# Fitting a minibinder to a mycobacterial oxidoreductase

The target is an SDR family NAD(P)-dependent oxidoreductase from Mycobacteroides abscessus, possibly just one domain of it. Its site consists of an exposed strand edge flanked by helices and loops.

Target sequence: MRVNPSEPRLVVVTGAGSGIGRATAMRFAKRGAHVVVTDLDLDTAIETVDLILAMGRNASAVQLDVTDPAHWADVARYVSIEYGVPDVLVNNAGIALGGPFLKLTPADWDRLL

The starting design is a 71-residue minibinder: MEFRVHVFGLEDGEIVSWYRFFKDPEEAVEWMIEEFKNGADFIAVTPPDPSEEEEKRLLEKYKLFLKIFKR

Modelled complex:
């Protein structure tokens, strides 16, 4: 059983290079979390990180293709080793209605993990 | 433009979830943080009216999140 802290300390946001994902990442960072900003487009993820750093907060940019299960598994391992287990994952990578993330099966994820 | 924020968490080992609708990303993020304080650890941002198939896929995504990060 885990006791949730009063504020999240490590947050991963997918699709965080723009739009709602970027806004979400910046708000968590303003609350003091280290935010792992992921996007298929690394340049936009870096832009979000730059905005967070300009606020005096902490973030890291990681390229992530949510449709590639091997890439996702590698990034998840990287995040776990470098930063630890995230308190919150925000799934925002444009995937709700048939986007790339929906092409992954549970068996694919189980096999890779 | 309206969107849905669907939060997931564990309560006594059982998956629980609920959602709200928002038009303002700032208000949505404030609610996400409040729900984190209440035990949510996975949040999905979607269009307002997902189909039953899309709802099933969200649950499967949460189960995958648990396997990847929460053991």
């Amino acid at each position: 059983m885990r006791v949730n802290p009063s504020e999240p300390r490590l947050v991963v946001v997918t699709g965080a290079g723009s739009g709602i994902g970027r806004a979400t990442a910046m708000r968590f960072a303003k609350r003091g979390a280290h935010v792992v900003v992921t996007d298929l487009d690394l340049d936009t993820a870096i832009e979000t990180v730059d905005l967070i750093l300009a606020m005096g907060r902490n973030a890291s940019a990681v390229q992530l293709d949510v449709t590639d299960p091997a890439h996702w598994a590698d990034v998840a391992r990287y995040v776990s080793i470098e930063y630890g287990v995230p308190d919150v994952l925000v799934n925002n990578a444009g995937i709700a209605l048939g986007g790339p993330f929906l092409k992954l099966t549970p068996a694919d994820w189980d096999r890779l993990l | 433009m309206e969107f849905r924020v669907h939060v997931f968490g564990l309560e006594d080992g059982e998956i629980v979830s609920w959602y709200r609708f928002f038009k303002d990303p700032e208000e949505a993020v404030e609610w996400m943080i409040e729900e984190f304080k209440n035990g949510a650890d996975f949040i999905a941002v979607t269009p307002p009216d997902p189909s039953e198939e899309e709802e099933k896929r969200l649950l499967e995504k949460y189960k995958l999140f648990l396997k990847i990060f929460k053991r």

Nothing here is measured at the bench: structures and outcomes alike are computed.

At the start, the binder's third strand pairs with the backbone of target Leu89 and Asn91. Its first helix lies along target Thr24, Arg27 and Phe28, and its second reaches target Ala76 and Pro86. Each variant is built on, and compared with, the best design so far, called the incumbent.

## The binder's second helix

Q: What does Lys61→Asn do?

A: The modelled interface improves greatly, and this variant becomes the incumbent. The lysine only grazes target Asn91 and Ile95, whereas the asparagine rests against target Phe101. Binder Lys67 also gains contact with target Pro106. A shorter, uncharged side chain may let the helix settle closer to this target loop.

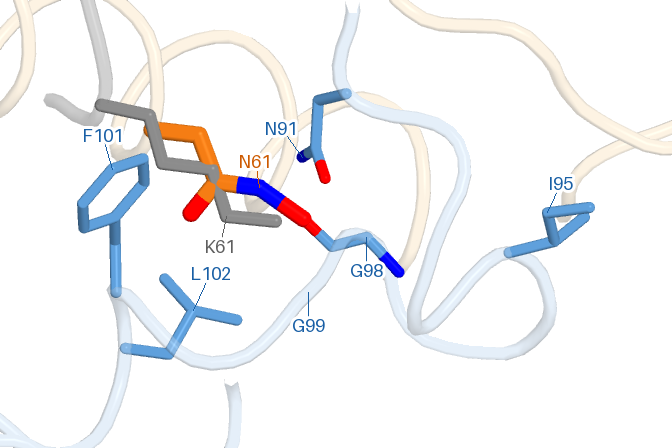
Lys61→Asn near target Asn91, Ile95 and Phe101, with the old side chain gray, the new one orange and target residues blue. These views use one predicted model apiece and draw its polar contacts as dashes; the description keeps to bonds found in a majority of the models.

Q: How do Leu64→Phe and Ile68→Leu fare together?

A: The pair is superior by the score and is carried forward. Binder position 64 moves from target Phe101 and Trp109 to Pro69 and Trp72, while position 68 leaves target Trp109 and Leu113 for Trp72, Ala73 and Ala76. The binder shifts, and its Lys67 loses target Pro106 and Asp110. The new side chains plausibly suit this nonpolar helix face, though neither can be credited alone.

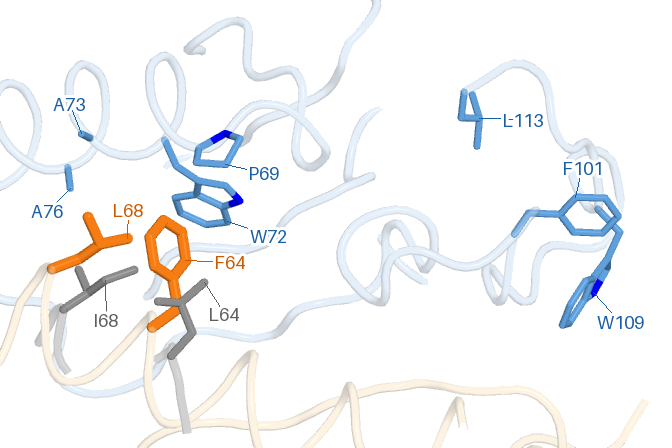
Leu64→Phe and Ile68→Leu with target Pro69, Trp72, Ala76 and Trp109.

## Both flanks of the paired strands

Q: What comes of Phe36→Arg with Arg57→Asn?

A: The modelled interface deteriorates sharply, so the incumbent stays. Binder Phe36 spreads across target Pro5, Glu7, Pro8, Asp87 and Val88. Arginine forms a salt bridge with Asp87 and keeps Val88 but gives up the rest. Binder position 57 goes from no steady contact to brushing a target loop. Lost aromatic packing is a likely cost, although the substitutions are not separated.

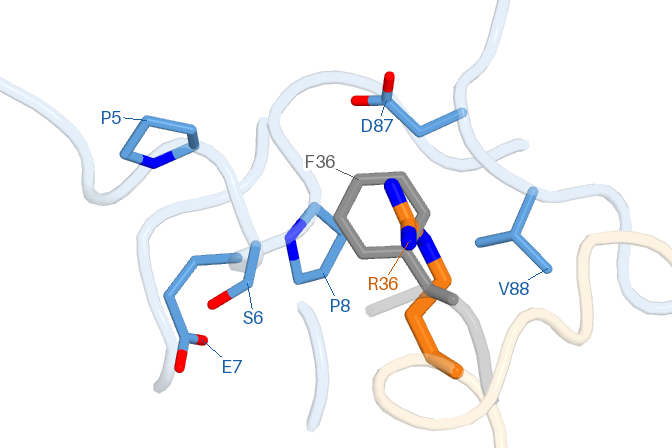
Phe36→Arg among target Pro5, Glu7, Pro8 and Asp87.

Q: And Phe3→Tyr with Leu68→Pro?

A: This variant is inferior by the score and is dropped. Either ring at binder position 3 touches target Ile20. Proline at 68 retains target Trp72 and Ala76 but loses Ala73, and the salt bridge from binder Glu30 to target Arg31 disappears. Proline lacks the backbone hydrogen a helix relies on, making it the likelier culprit.

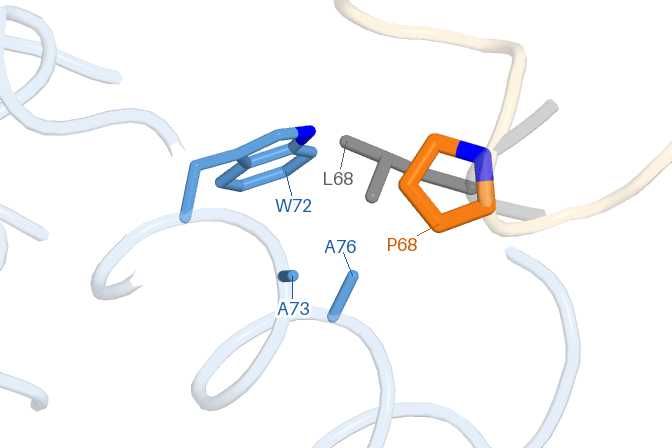
Leu68→Pro beside target Trp72, Ala73 and Ala76.

Q: What happens with Phe36→Tyr and Phe69→Tyr?

A: The result is far inferior by the score, and neither is kept. Binder Tyr36 trades target Pro5 for Asn4, where it makes a backbone hydrogen bond. Binder Tyr69 bonds to the backbone of target Ala76 and exchanges Val79 for Val85, while binder Leu68 loses target Trp72. A hydroxyl may unsettle the nonpolar patch around position 69, but this pair alone cannot assign blame.

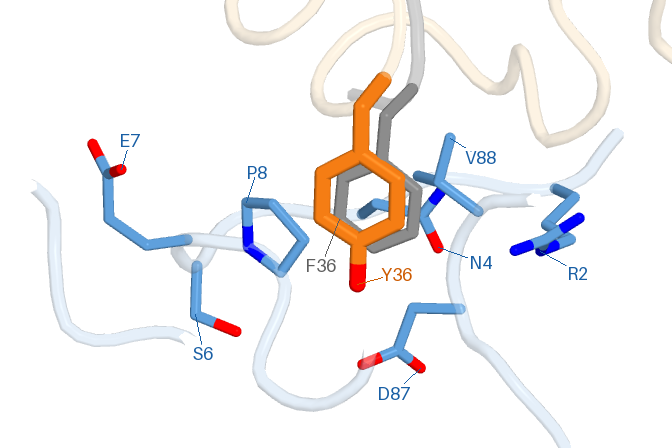
Phe36→Tyr with target Asn4, Glu7, Pro8 and Asp87.

Q: Does Arg57→Gln alone make a difference?

A: The score is essentially unchanged, and arginine stays. It has no steady partner in the incumbent, whereas glutamine lies against target Phe101, Leu102 and Lys103 and hydrogen bonds to the Leu102 backbone. Added contacts evidently need not strengthen predicted binding.

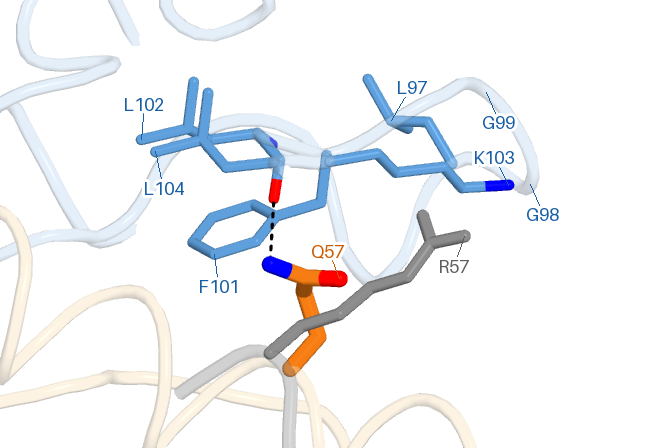
Arg57→Gln beside target Phe101, Leu102 and Lys103.

Q: What about Arg57→Tyr with Phe64→Tyr?

A: This variant is about level with the incumbent, which remains. Binder Tyr57 merely skims the target around Leu102. Tyrosine at binder position 64 keeps target Trp72, hydrogen bonds to the Pro69 backbone and reaches Trp109 and Leu113. That site seems to accept either aromatic ring.

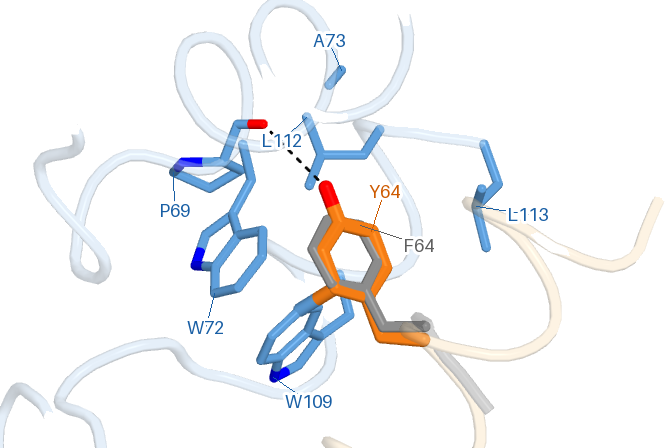
Phe64→Tyr among target Pro69, Trp72, Trp109 and Leu113.

Q: How does the interface respond to Ile33→Trp and Phe64→Met?

A: It deteriorates markedly in the model, and both are discarded. Tryptophan at binder position 33 keeps target Phe28 and Arg31 but swaps Pro8 for Glu7. Methionine at 64 gives up target Pro69 and Trp72 without finding a stable replacement, and the binder repositions. Added bulk on one helix, a missing ring on the other, or both could be responsible.

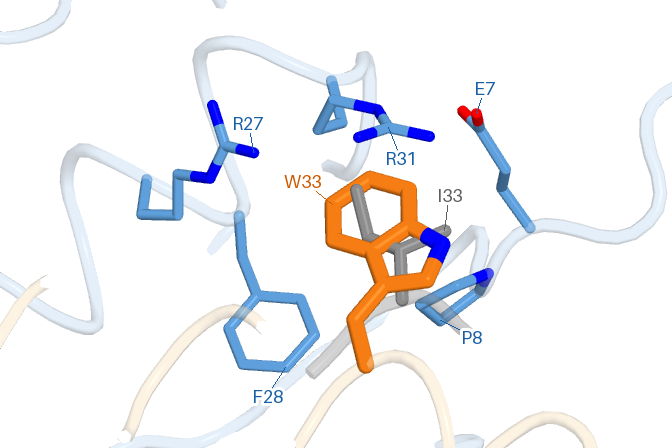
Ile33→Trp near target Glu7, Pro8, Phe28 and Arg31.

## The binder's third strand and first helix

Q: Where do Val45→Leu and Lys70→Val lead?

A: To a variant inferior by the score, so the incumbent holds. Binder Leu45 preserves valine's backbone bond to target Asn91 and its contact with Asn92, and adds Ile20. Binder position 70 loses its hold on target Val85. That loss may outweigh the added packing, or leucine may fit the strand less well.

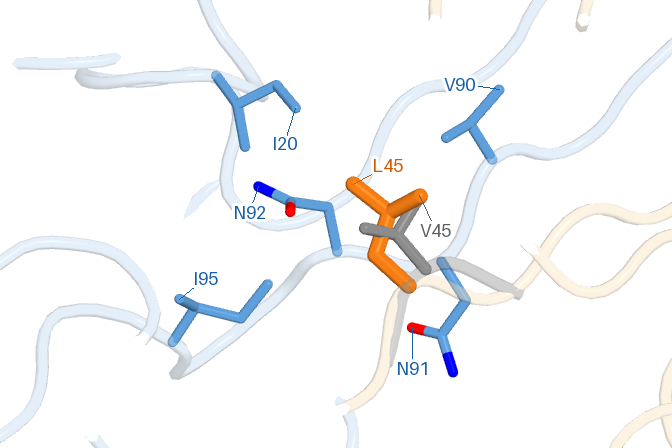
Val45→Leu with target Ile20, Asn91 and Asn92.

Q: What if Phe36→Tyr is paired with Ile43→Ala?

A: The modelled interface improves, giving a new incumbent. Binder Tyr36 releases target Pro5 but gains a hydrogen bond to Asp87 and a backbone bond to Asn4. Binder Ala43 sheds isoleucine's packing against target Val88 and Val90 while preserving the strand pairing. Binder Glu30 also gains a salt bridge to target Arg27.

Neither substitution is isolated. Still, Tyr36 is clearly acceptable here, which casts suspicion on Tyr69 in the earlier pairing.

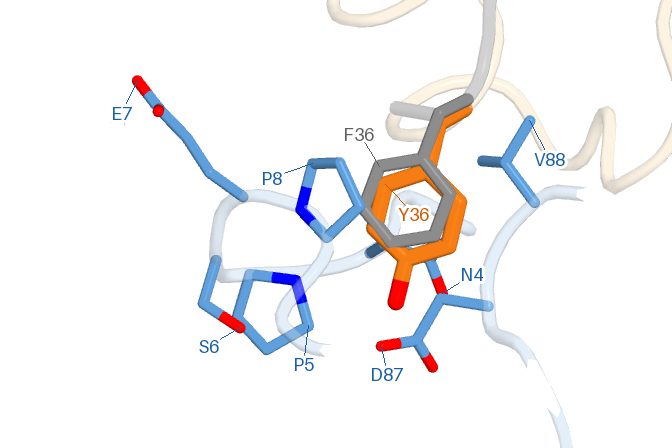
Phe36→Tyr among target Asn4, Pro5, Pro8 and Asp87.

Q: What is the effect of Val29→His with Pro47→Trp?

A: By the score it is far inferior, and the pair is set aside. Binder Val29 sits against target Thr24, Arg27 and Phe28; histidine hydrogen bonds to Thr24 and trades Phe28 for Ala23. In the binder's loop, position 47 switches from target Ile95 to Leu97. A polar ring may fit poorly in valine's place, though losing proline could also alter the loop.

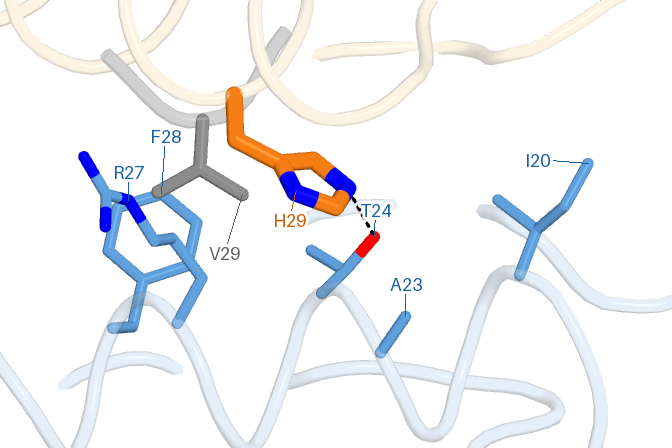
Val29→His against target Ala23, Thr24, Arg27 and Phe28.

Q: How do Phe3→Ala and Ala44→Pro turn out?

A: The modelled interface deteriorates severely, and the incumbent stands. Beforehand, binder Phe3 contacts target Ile20 and binder Ala44 lightly touches target Asn91. Afterward, the binder cannot be placed reliably, so there are no new contacts to interpret. Proline may distort the pairing strand, and removing the phenyl ring may leave a cavity.

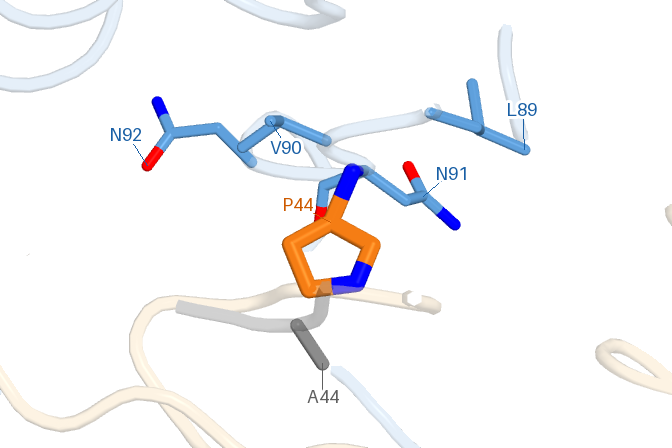
Ala44→Pro beside target Leu89, Val90, Asn91 and Asn92.

## Around the target's Pro86 and Asp87

Q: What does Phe69→Met do by itself?

A: It is inferior by the score, so phenylalanine stays. Both side chains touch target Ala76, Val79 and Pro86, and those contacts do not explain the difference. Binder Leu68 does lose target Trp72, as it does in the Tyr69 variant. Phenylalanine may therefore help seat the neighboring part of the helix.

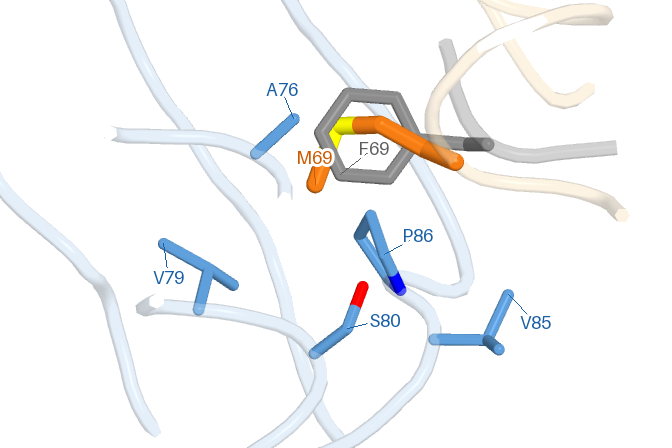
Phe69→Met with target Ala76, Val79 and Pro86.

Q: And Tyr36→Trp by itself?

A: The modelled interface holds about steady, and tyrosine is retained. Tryptophan lacks the hydrogen bonds to target Asn4 and Asp87, yet still covers Glu7, Pro8, Asp87 and Val88 and adds Ser6. This suggests that a broad aromatic face matters more than those particular bonds.

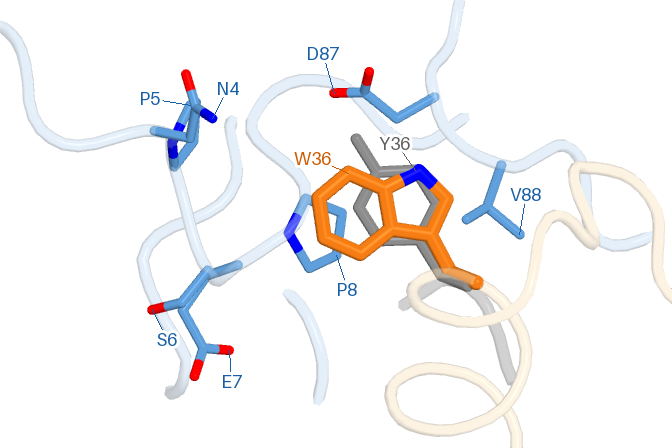
Tyr36→Trp among target Ser6, Glu7, Pro8 and Asp87.

Q: What follows from Tyr36→Ile with Lys37→Thr?

A: A large deterioration of the modelled interface leaves the incumbent in place. Binder Ile36 touches target Phe28 and Val88, abandoning Asn4, Glu7, Pro8 and Asp87. Binder position 37 loses its backbone bond to target Asn4 and makes only glancing contact. As with Arg36, losing the ring plausibly releases the target's N-terminal segment, though threonine may contribute.

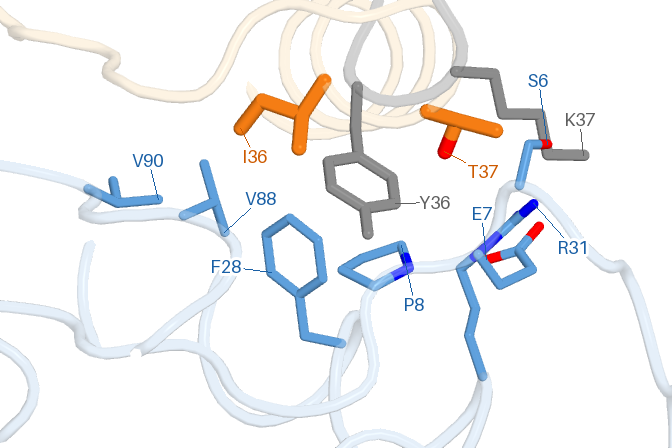
Tyr36→Ile and Lys37→Thr near target Glu7, Pro8, Phe28 and Val88.

## The target's Ile95 loop and Ile20 helix

Q: Do Pro47→Leu and Arg57→Phe change anything?

A: The score hardly moves, and neither is adopted. Leucine meets target Ile95 just as proline does. Binder Arg57, which in this incumbent rests on target Leu102, gives way to a ring against target Lys103. Position 57 again appears permissive.

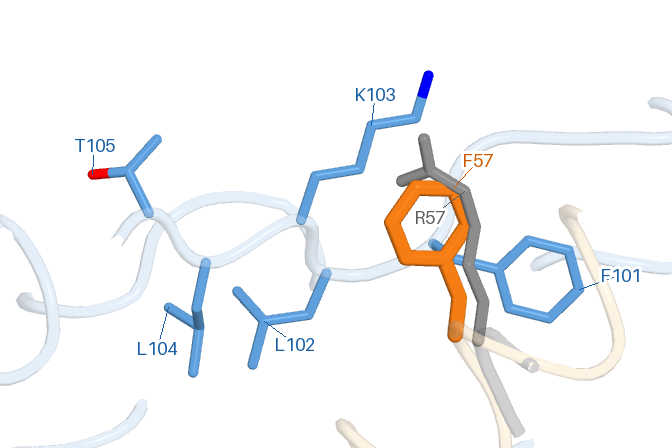
Arg57→Phe beside target Phe101, Leu102 and Lys103.

Q: How does Phe3→Tyr fare on its own?

A: It roughly ties with the incumbent, which keeps phenylalanine. Both rings lie against target Ile20, while the salt bridge to target Arg27 passes from binder Glu30 to Glu26. The neutral result supports the inference that Pro68 causes the earlier setback involving Tyr3.

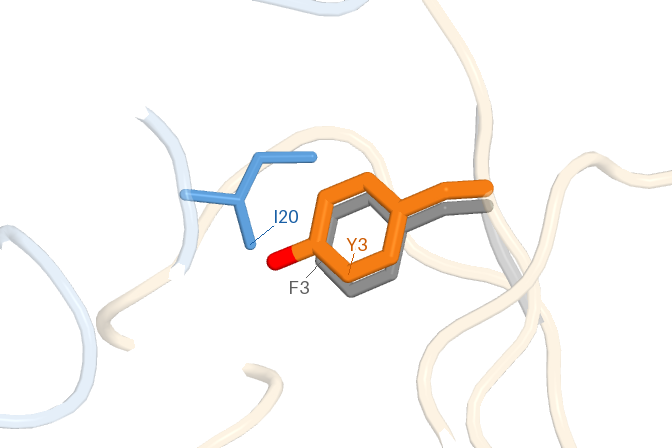
Phe3→Tyr next to target Ile20.

Q: What do Glu26→Asp and Val45→Ile bring?

A: This variant is superior by the score and becomes the incumbent. Binder Glu26 scarcely touches target Arg27, but aspartate lies against it and forms a salt bridge. Binder Ile45 keeps the backbone bond to target Asn91 and contact with Asn92, exchanging Ile95 for Ile20 and Val90. Unlike leucine, isoleucine adds bulk while retaining valine's strand-friendly branching near the backbone. Either substitution, or both, may supply the gain.

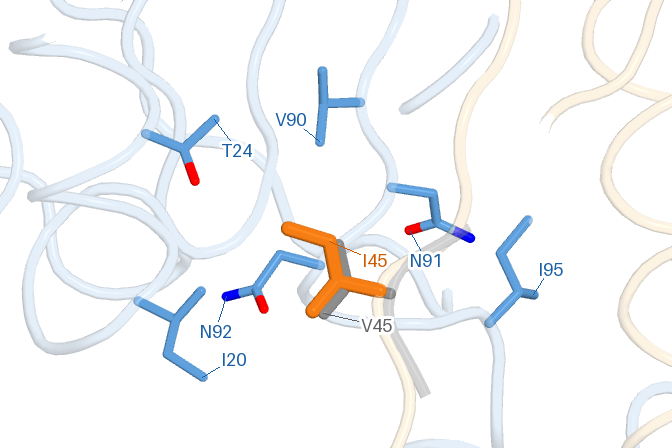
Val45→Ile among target Ile20, Val90, Asn91 and Asn92.

## The whole interface

The best design overall carries Glu26→Asp, Phe36→Tyr, Ile43→Ala, Val45→Ile, Lys61→Asn, Leu64→Phe and Ile68→Leu. It is far superior to the start by the score, and its interface is predicted with confidence.

Final sequence: MEFRVHVFGLEDGEIVSWYRFFKDPDEAVEWMIEEYKNGADFAAITPPDPSEEEEKRLLENYKFFLKLFKR

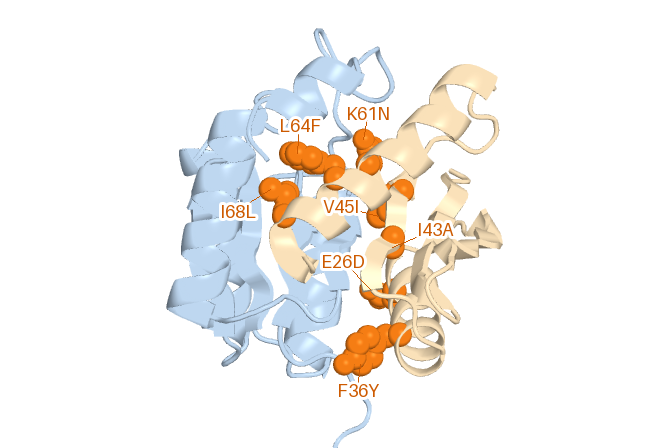
The final complex, with the target pale blue, the binder pale orange and side chains that differ from the start as orange spheres.

The predictions favor a binder that pairs a strand with target Leu89 and Asn91 through the backbone of positions 41, 43 and 45. Alanine suffices at binder position 43, and isoleucine at 45 reaches the nonpolar surface of target Ile20 and Val90.

On the binder's first helix, they favor an aromatic residue at 36, spanning target Pro8 and Asp87. Compact nonpolar residues at 29 and 33 cover target Phe28, while acidic residues at 26 and 30 complement target Arg27 and Arg31.

On the second helix, the preferred set is binder Phe64, Leu68 and Phe69, against the target face around Trp72 and Ala76. Asparagine is strongly preferred to lysine at binder position 61, although it has no steady target contact in the final model, so the benefit may lie in removing lysine. Binder position 57 accepts several side chains without gain.

The predictions argue against methionine at binder position 69. With less certainty, because the evidence comes from paired substitutions, they also discourage tyrosine at 69, proline at 44 or 68, bulky rings at 29 or 33, and giving up the aromatic ring at 3, 36 or 64.